The target was a Toprim domain-containing protein.

Target sequence: MCHLLKNDKLVQANIGGRKRGCFHIIGDLSDKILICEGFATGASLHEDSGQRVVIAFDAGNLLPVAKNIRDLSPESEIIICGDNDLSGVGQTKAREAALSIGGKILIPPIPGQDWNDVLKGENHNA

Starting minibinder sequence: NLNHYIVTPMESTAYEIFMSLMKGNFKLVEETKKLIKKHLDPKDKKLMLKIADKIEKIVGNGDEKMIKKIKKAEAKGKKAMFKYLKELVKNQ

A model of the two together, with the target as the first chain:
């Protein structure tokens, strides 16, 4: 089940594939909103922080999702939680999204990690 | 614990410019400058472009003493690194 912003209104959609700007929400309204790429990472971030987490599904969707969340929450602190993948794509997409919406960035400290790895004590070897 | 890893886009961008230049990834540096120009207000854009120019000169000239100082600041974290880089361009 995914969410989409249409005419400045949040709507739910049952879709078989991901669409640009669609997102999934974990948790209740909170002081901070964390936006991440993958569901497993998002579930771990929510469990650790208690904050609302938004799943964008892939790095290329971080920007359009971040814009939609900023539209819904103009005053909230939004943190883009990118992966530290070896290609650098996750970091680059997270930086672009945060710059666009006046948000902050949360990247795992070690290359090859996602936040699920850090929070569970695991390390993904490339 | 996560709070100490949260950084601003400017802090993250300055770090990436240094790391990219040290790796010779000049294409990524130019793309990053485009993002700076596109998204930051005039004051922050001017600061970030000054920082980028300073790092480019330091790394491009092979200024090993300054590279070591930047790496020492980076070892304390991205926030400390950004503070140091701001100091380097403060009087330009």
């Amino acid at each position: 089940m995914c969410h989409l912003l249409k005419n400045d209104k949040l709507v739910q959609a049952n879709i078989g594939g991901r669409k640009r700007g669609c997102f999934h929400i974990i948790g209740d309204l909170s002081d901070k909103i964390l936006i991440c790429e993958g569901f497993a990472t998002g579930a771990s971030l929510h469990e650790d922080s208690g904050q609302r987490v938004v799943i964008a599904f892939d790095a290329g969707n971080l920007l359009p999702v971040a814009k939609n969340i900023r539209d819904l929450s103009p005053e909230s602190e939004i943190i883009i939680c990118g992966d530290n993948d070896l290609s650098g794509v996750g970091q680059t997409k997270a930086r672009e999204a945060a710059l666009s919406i006046g948000g902050k960035i949360l990247i795992p400290p070690i290359p090859g990690q996602d936040w699920n790895d850090v929070l569970k004590g695991e390390n993904h070897n490339a | 614990n996560l709070n100490h890893y949260i950084v601003t886009p400017m802090e993250s961008t300055a770090y990436e410019i240094f790391m990219s230049l040290m790796k010779g990834n000049f294409k990524l540096v130019e793309e990053t400058k485009k993002l700076i120009k596109k998204h930051l207000d005039p004051k922050d854009k001017k600061l970030m472009l000054k920082i980028a120019d300073k790092i480019e000169k330091i790394v491009g000239n092979g200024d090993e003493k300054m590279i070591k100082k930047i790496k020492k600041a980076e070892a304390k974290g991205k926030k400390a690194m950004f503070k140091y880089l701001k100091e380097l361009v403060k009087n330009q």

All structures and outcomes were computed, with a prediction rather than an assay deciding each comparison.

## Round 1: L28I

Predicted binding to the target was impaired by the binder mutation L28I. The leucine, in helix 2, had only grazed target T92, and the isoleucine made similarly faint contact with target S87 and T92. The mutation moved the side chain's branch closer to the backbone, but the contacts did not explain the loss. The starting design remained the parent.

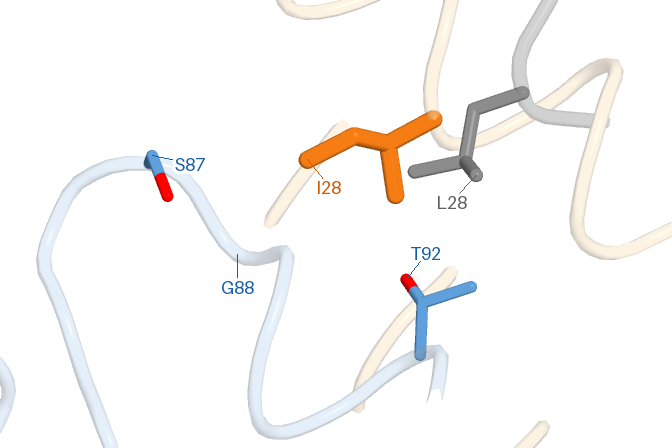
L28I near target S87, G88 and T92, with the old side chain in gray, the new one in orange and target residues in blue. Only one of the repeated predictions is pictured each time, with dashes for its possible hydrogen bonds; the discussion ignores those that don't recur across predictions.

## Round 2: P9L and T13E

With P9L and T13E, both in helix 1, the binder was predicted to bind far less tightly. Its P9 had rested against target A98, L99, G103 and I105, while its T13 had brushed target R95 and L99. The variant could not be placed reliably on the target. Added bulk at position 9 or a charge at position 13 may have been responsible.

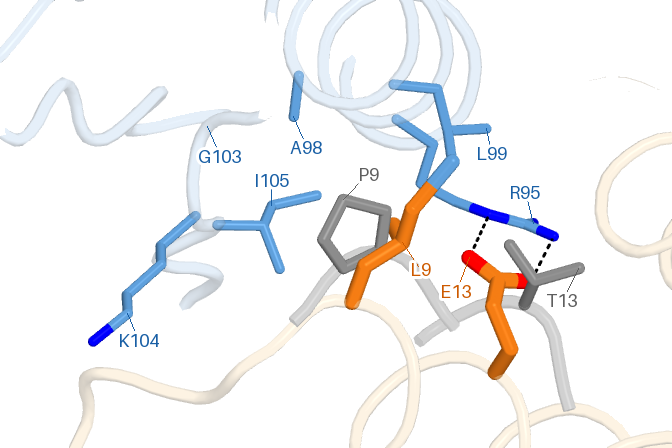
P9L and T13E beside target R95, A98, L99 and G103 to I105.

## Round 3: P9N and T13D

Under P9N and T13D, the interface was expected to become much weaker, and again no dependable binding arrangement emerged. A polar asparagine plausibly suited the largely nonpolar patch around binder P9 poorly. However, this round and the previous one both made position 13 acidic, so neither isolated a cause.

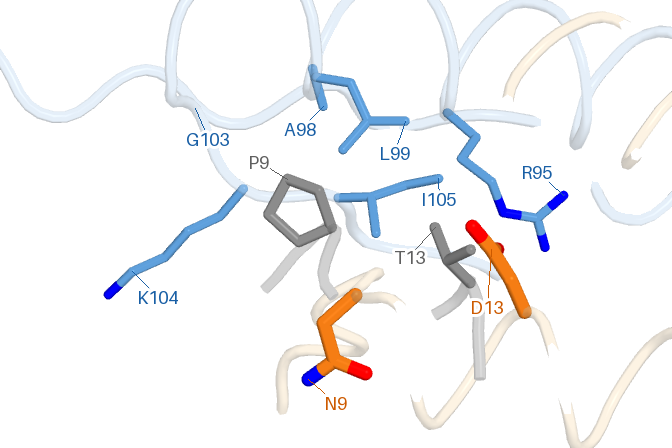
P9N and T13D beside target R95, A98, L99 and G103 to I105.

## Round 4: P9A

Modelled binding was improved by P9A alone. The alanine lost the proline's packing against target I105, kept that against A98 and L99, and gained a main-chain hydrogen bond with target G103. Unlike proline, alanine has a backbone NH to donate, which probably allowed this bond while the small methyl group still fitted the patch. This variant became the parent.

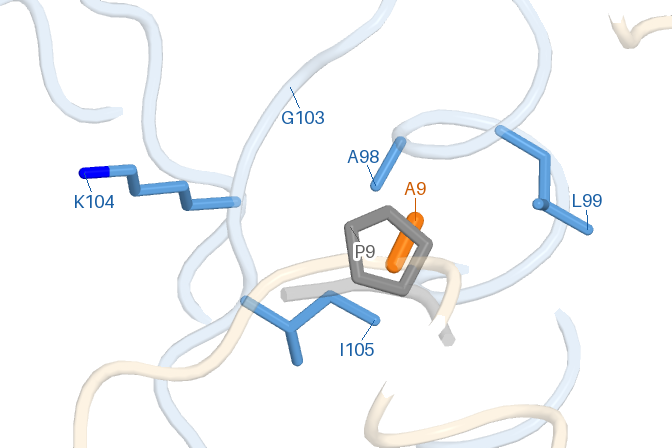
P9A against target A98, L99 and G103 to I105.

## Round 5: Y5G

With Y5G, the modelled binder appeared to hold the target less tightly. The tyrosine, in the binder's N-terminal loop, had lain against target P109 and W115, whereas glycine only skimmed target I105 and L106. Binder L2 also lost its contact with target L119. Aromatic rings pack well against proline and tryptophan, so the mutation probably removed useful surface and may also have loosened the loop.

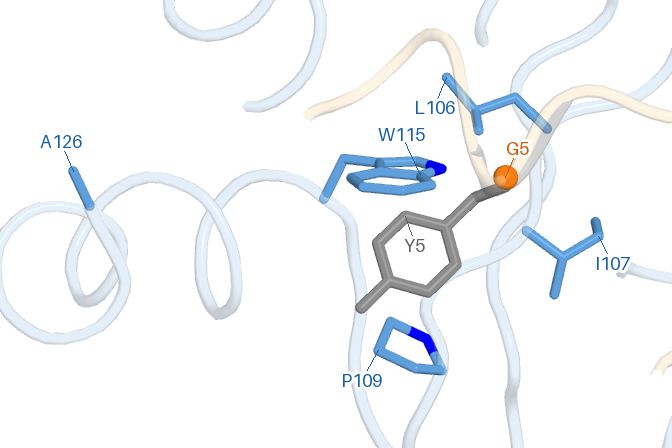
Y5G with target L106, I107, P109, W115 and A126.

## Round 6: E16F

Under E16F, the computed interface became far weaker. The glutamate, in helix 1, had packed against target R95 and formed a salt bridge with it. Phenylalanine could not supply that charge pairing, which may have mattered in this parent, but the variant's position was too uncertain to show what the ring did instead.

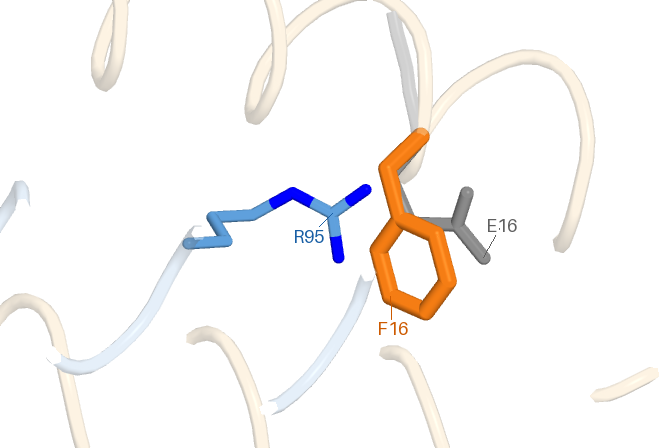
E16F near target R95, with the variant laid onto the parent's pose.

## Round 7: V7I

Predicted binding was severely impaired by V7I. The valine, in the N-terminal loop, had shared a backbone hydrogen bond with target I105, but the isoleucine kept no consistent contact. The binder shifted, and its A9 lost the bond to target G103. One extra carbon may have been enough to prevent the close approach of the two backbones.

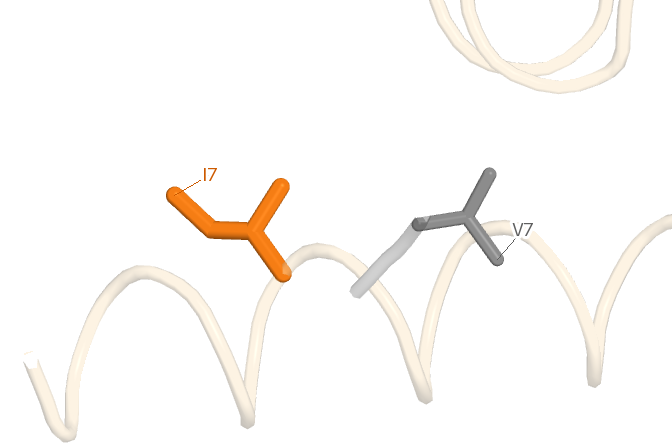
V7I, with the parent binder laid onto the new pose and no target residue close enough to draw.

## Round 8: L2M and H4Y

With L2M and H4Y, both in the N-terminal loop, the binder was expected to bind less tightly. The methionine retained the leucine's contacts with target L106, W115 and L119 and also reached target L45 and D48. Neither histidine nor tyrosine at position 4 engaged the target steadily. The broader contact did not account for the decline, and neither mutation could be singled out.

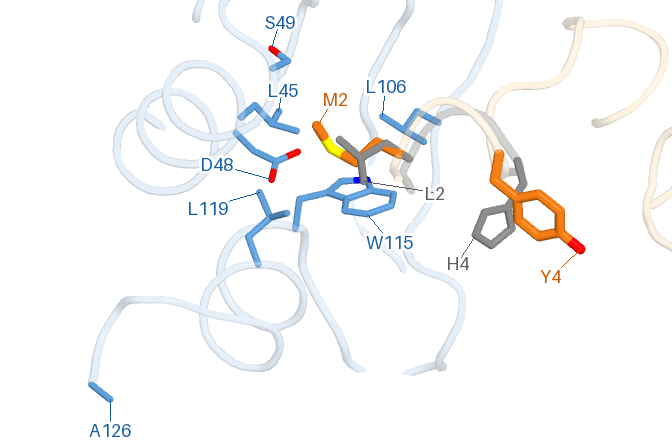
L2M and H4Y with target L45, D48, L106, W115 and L119.

## Round 9: E16D

The interface under E16D was predicted to become weaker. Like the glutamate, the aspartate packed against target R95 and formed a salt bridge with it. Its shorter side chain may have made that pairing less favorable, although the contacts themselves showed no difference.

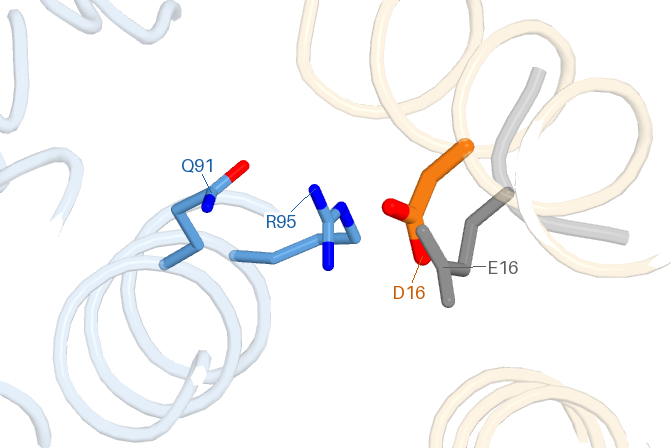
E16D beside target Q91 and R95.

## Round 10: L35Y and L40M

Computed binding was greatly impaired by L35Y and L40M together. In helix 2, binder L35 had packed against target E96; the tyrosine kept that contact, hydrogen-bonded to the E96 backbone and reached target L99. In the following loop, methionine lay against target L99 as leucine had. Binder H39, however, lost its packing on target L99 and S100, suggesting that one or both new side chains had displaced a useful neighbor.

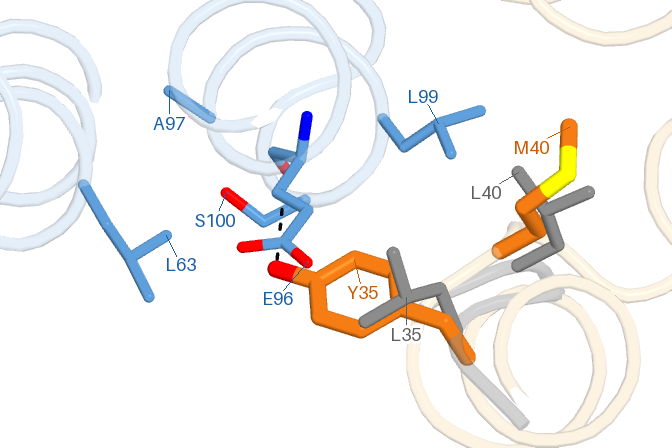
L35Y and L40M against target L63, E96, A97, L99 and S100.

## Round 11: T32S and L35N

With T32S and L35N, both in helix 2, the binder was predicted to bind more tightly. Position 32 had no lasting target contact before or after, and the asparagine packed against target E96 as the leucine had. The gains appeared in helix 1, where binder S12 added packing and a backbone hydrogen bond to target R95. A polar amide was plausibly a better neighbor for glutamate, although this round did not separate the mutations. Both were carried forward with P9A.

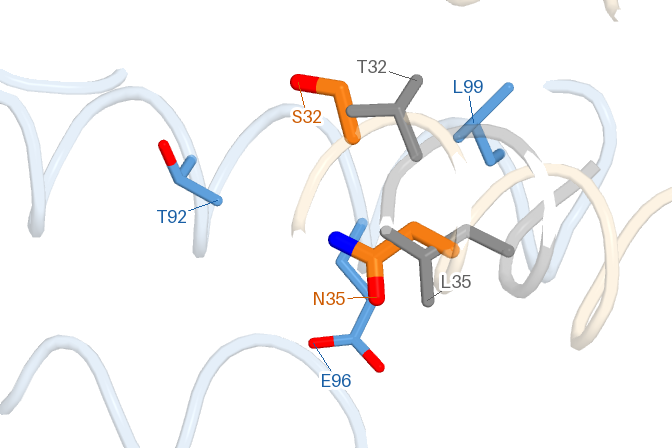
T32S and L35N near target T92, E96 and L99.

## Round 12: I36D

Under I36D, the modelled interface became much weaker. Both residues at this helix 2 position made only glancing contact with target L99, yet binder A9 lost its bond to target G103, and binder S12 lost its hydrogen bonds to target R95. The isoleucine may have supported the packing between the binder's helices, a role for which a charged aspartate is poorly suited.

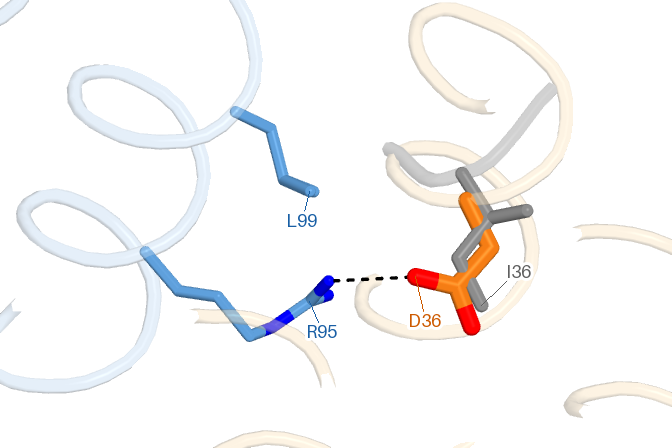
I36D near target R95 and L99.

## Round 13: E16F

Predicted binding was improved by E16F, made this time in the parent carrying T32S and L35N. The glutamate's salt bridge with target R95 and hydrogen bond to target T92 gave way to a ring spread across target G88, Q91, T92 and R95. This broader packing apparently outweighed those losses and the lost packing of binder S12 against target R95. The contrast with round 6 suggested that the ring's benefit depended on the changes in helix 2. The variant became the new parent.

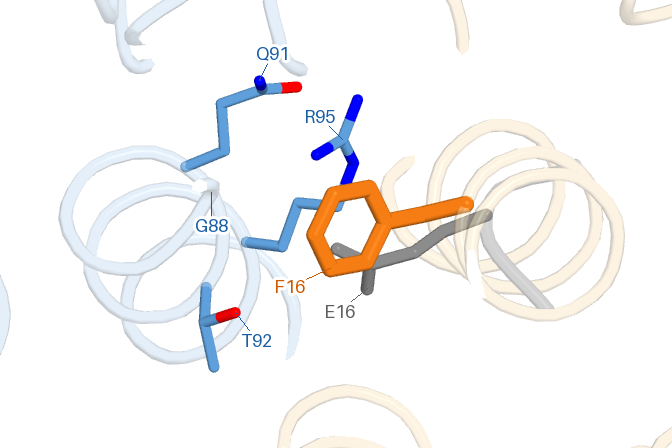
E16F against target G88, Q91, T92 and R95.

## Round 14: L28T

With L28T, the binder was expected to bind far less tightly. In this parent the leucine sat against target G88, whereas the threonine variant had no trustworthy placement. Threonine and the isoleucine of round 1 both branch at the β-carbon and favor helices less than leucine does, which offered a possible common reason for the two losses.

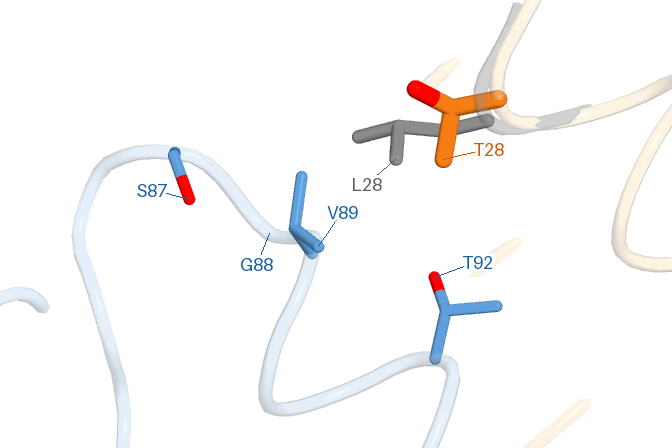
L28T near target S87, G88, V89 and T92, with the variant laid onto the parent's pose.

## Round 15: I6E

Under I6E, the predicted interface became neither appreciably stronger nor weaker. The loop isoleucine had packed against target I79 and K104. The glutamate lay against target I79 and L106 and formed salt bridges with target K32 and K104, while binder N3 gained a hydrogen bond to target K32. Repulsion from nearby target E77, with the cost of partly burying a charge, may have cancelled these gains. The parent was retained.

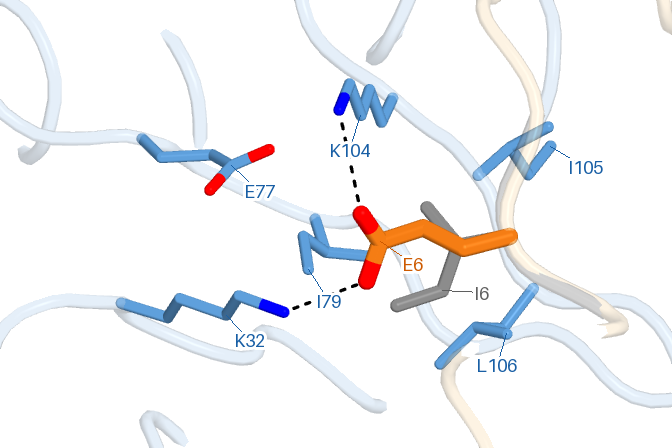
I6E among target K32, E77, I79, K104 and L106.

## Round 16: N35L

Modelled binding was sharply impaired by the reversion N35L. The leucine still packed against target E96, but binder K38 lost its salt bridge to that residue. Binder H39 also lost contact with target L63, and binder S12 exchanged its backbone hydrogen bond to target R95 for packing. Because binder S32 was retained, this round isolated the value of asparagine in this parent, where it probably helped organize the surrounding polar contacts.

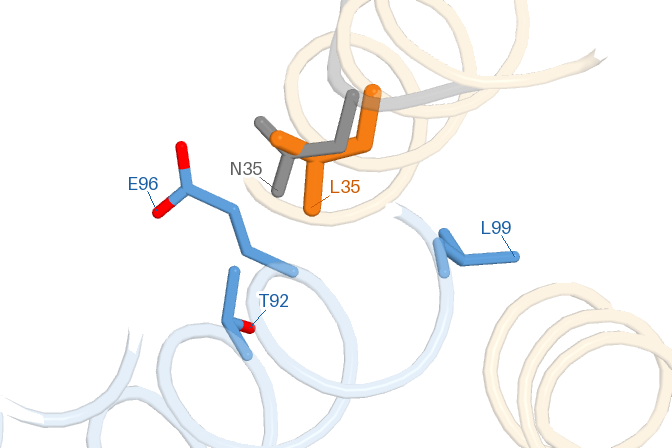
N35L near target T92, E96 and L99.

## Round 17: F16E and N35I

With F16E and N35I, the binder was predicted to bind less tightly. The glutamate restored the salt bridge with target R95 but gave up the ring's packing on target G88, Q91 and T92. The isoleucine contacted target L99 as well as E96. Binder S12 lost its backbone bond to target R95, and binder L28 no longer packed against target G88. Either mutation could have contributed, and neither was kept.

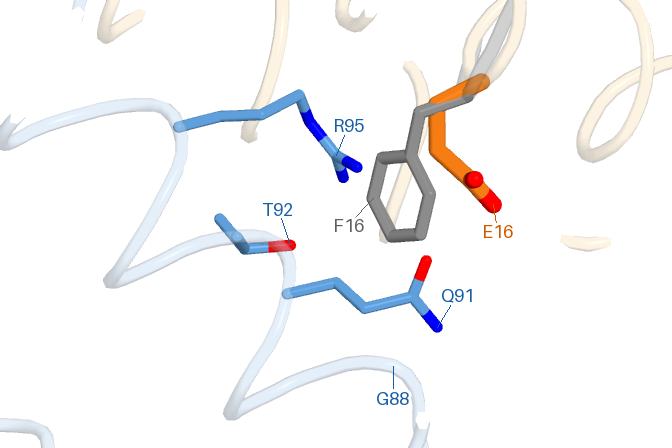
F16E beside target G88, Q91, T92 and R95.

## The final design and the target's preferences

The best design came from round 13 and carried P9A, E16F, T32S and L35N. Its predicted binding was far better than that of the starting design, and its interface was modelled with confidence.

Final sequence: NLNHYIVTAMESTAYFIFMSLMKGNFKLVEESKKNIKKHLDPKDKKLMLKIADKIEKIVGNGDEKMIKKIKKAEAKGKKAMFKYLKELVKNQ

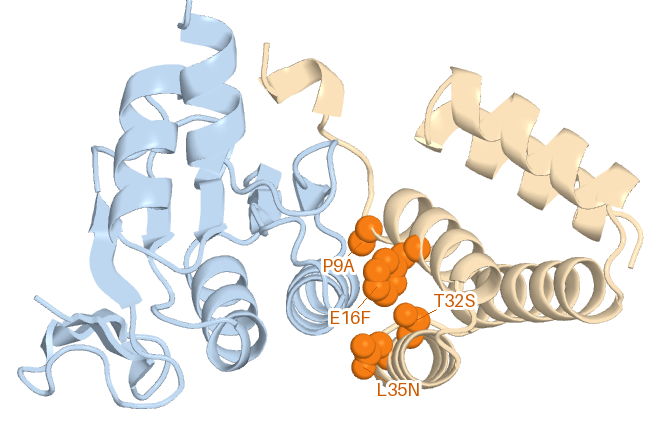
The final complex, with the target in pale blue, the binder in pale orange and the side chains that differ from the start as orange spheres.

The predictions favored a binder loop with hydrophobic side chains and a backbone close to the target's. Binder L2 packed against target L106, W115 and L119, and the aromatic binder Y5 against target P109 and W115. Valine at position 7 and a small alanine at position 9 allowed backbone bonds to target I105 and G103, respectively. Position 6 accepted isoleucine or glutamate.

Along the helices, the predictions favored a serine at binder position 12 bonded to target R95, a leucine at 28 against target G88, and a small polar amide at 35 beside target E96. Binder K38 and H39 also engaged that glutamate, while binder H39 and L40 covered target L99. Phenylalanine at 16 was favored over glutamate only once binder S32 and N35 were present.

The predictions disfavored glycine at binder position 5, isoleucine at 7, aspartate at 16 or 36, and β-branched residues at 28. They also argued against hydrophobic residues at 35, although only leucine was tested alone, and against larger residues at 9 combined with an acid at 13. Extra local contacts were generally not favored when the backbone bonds or the packing of binder H39 were lost.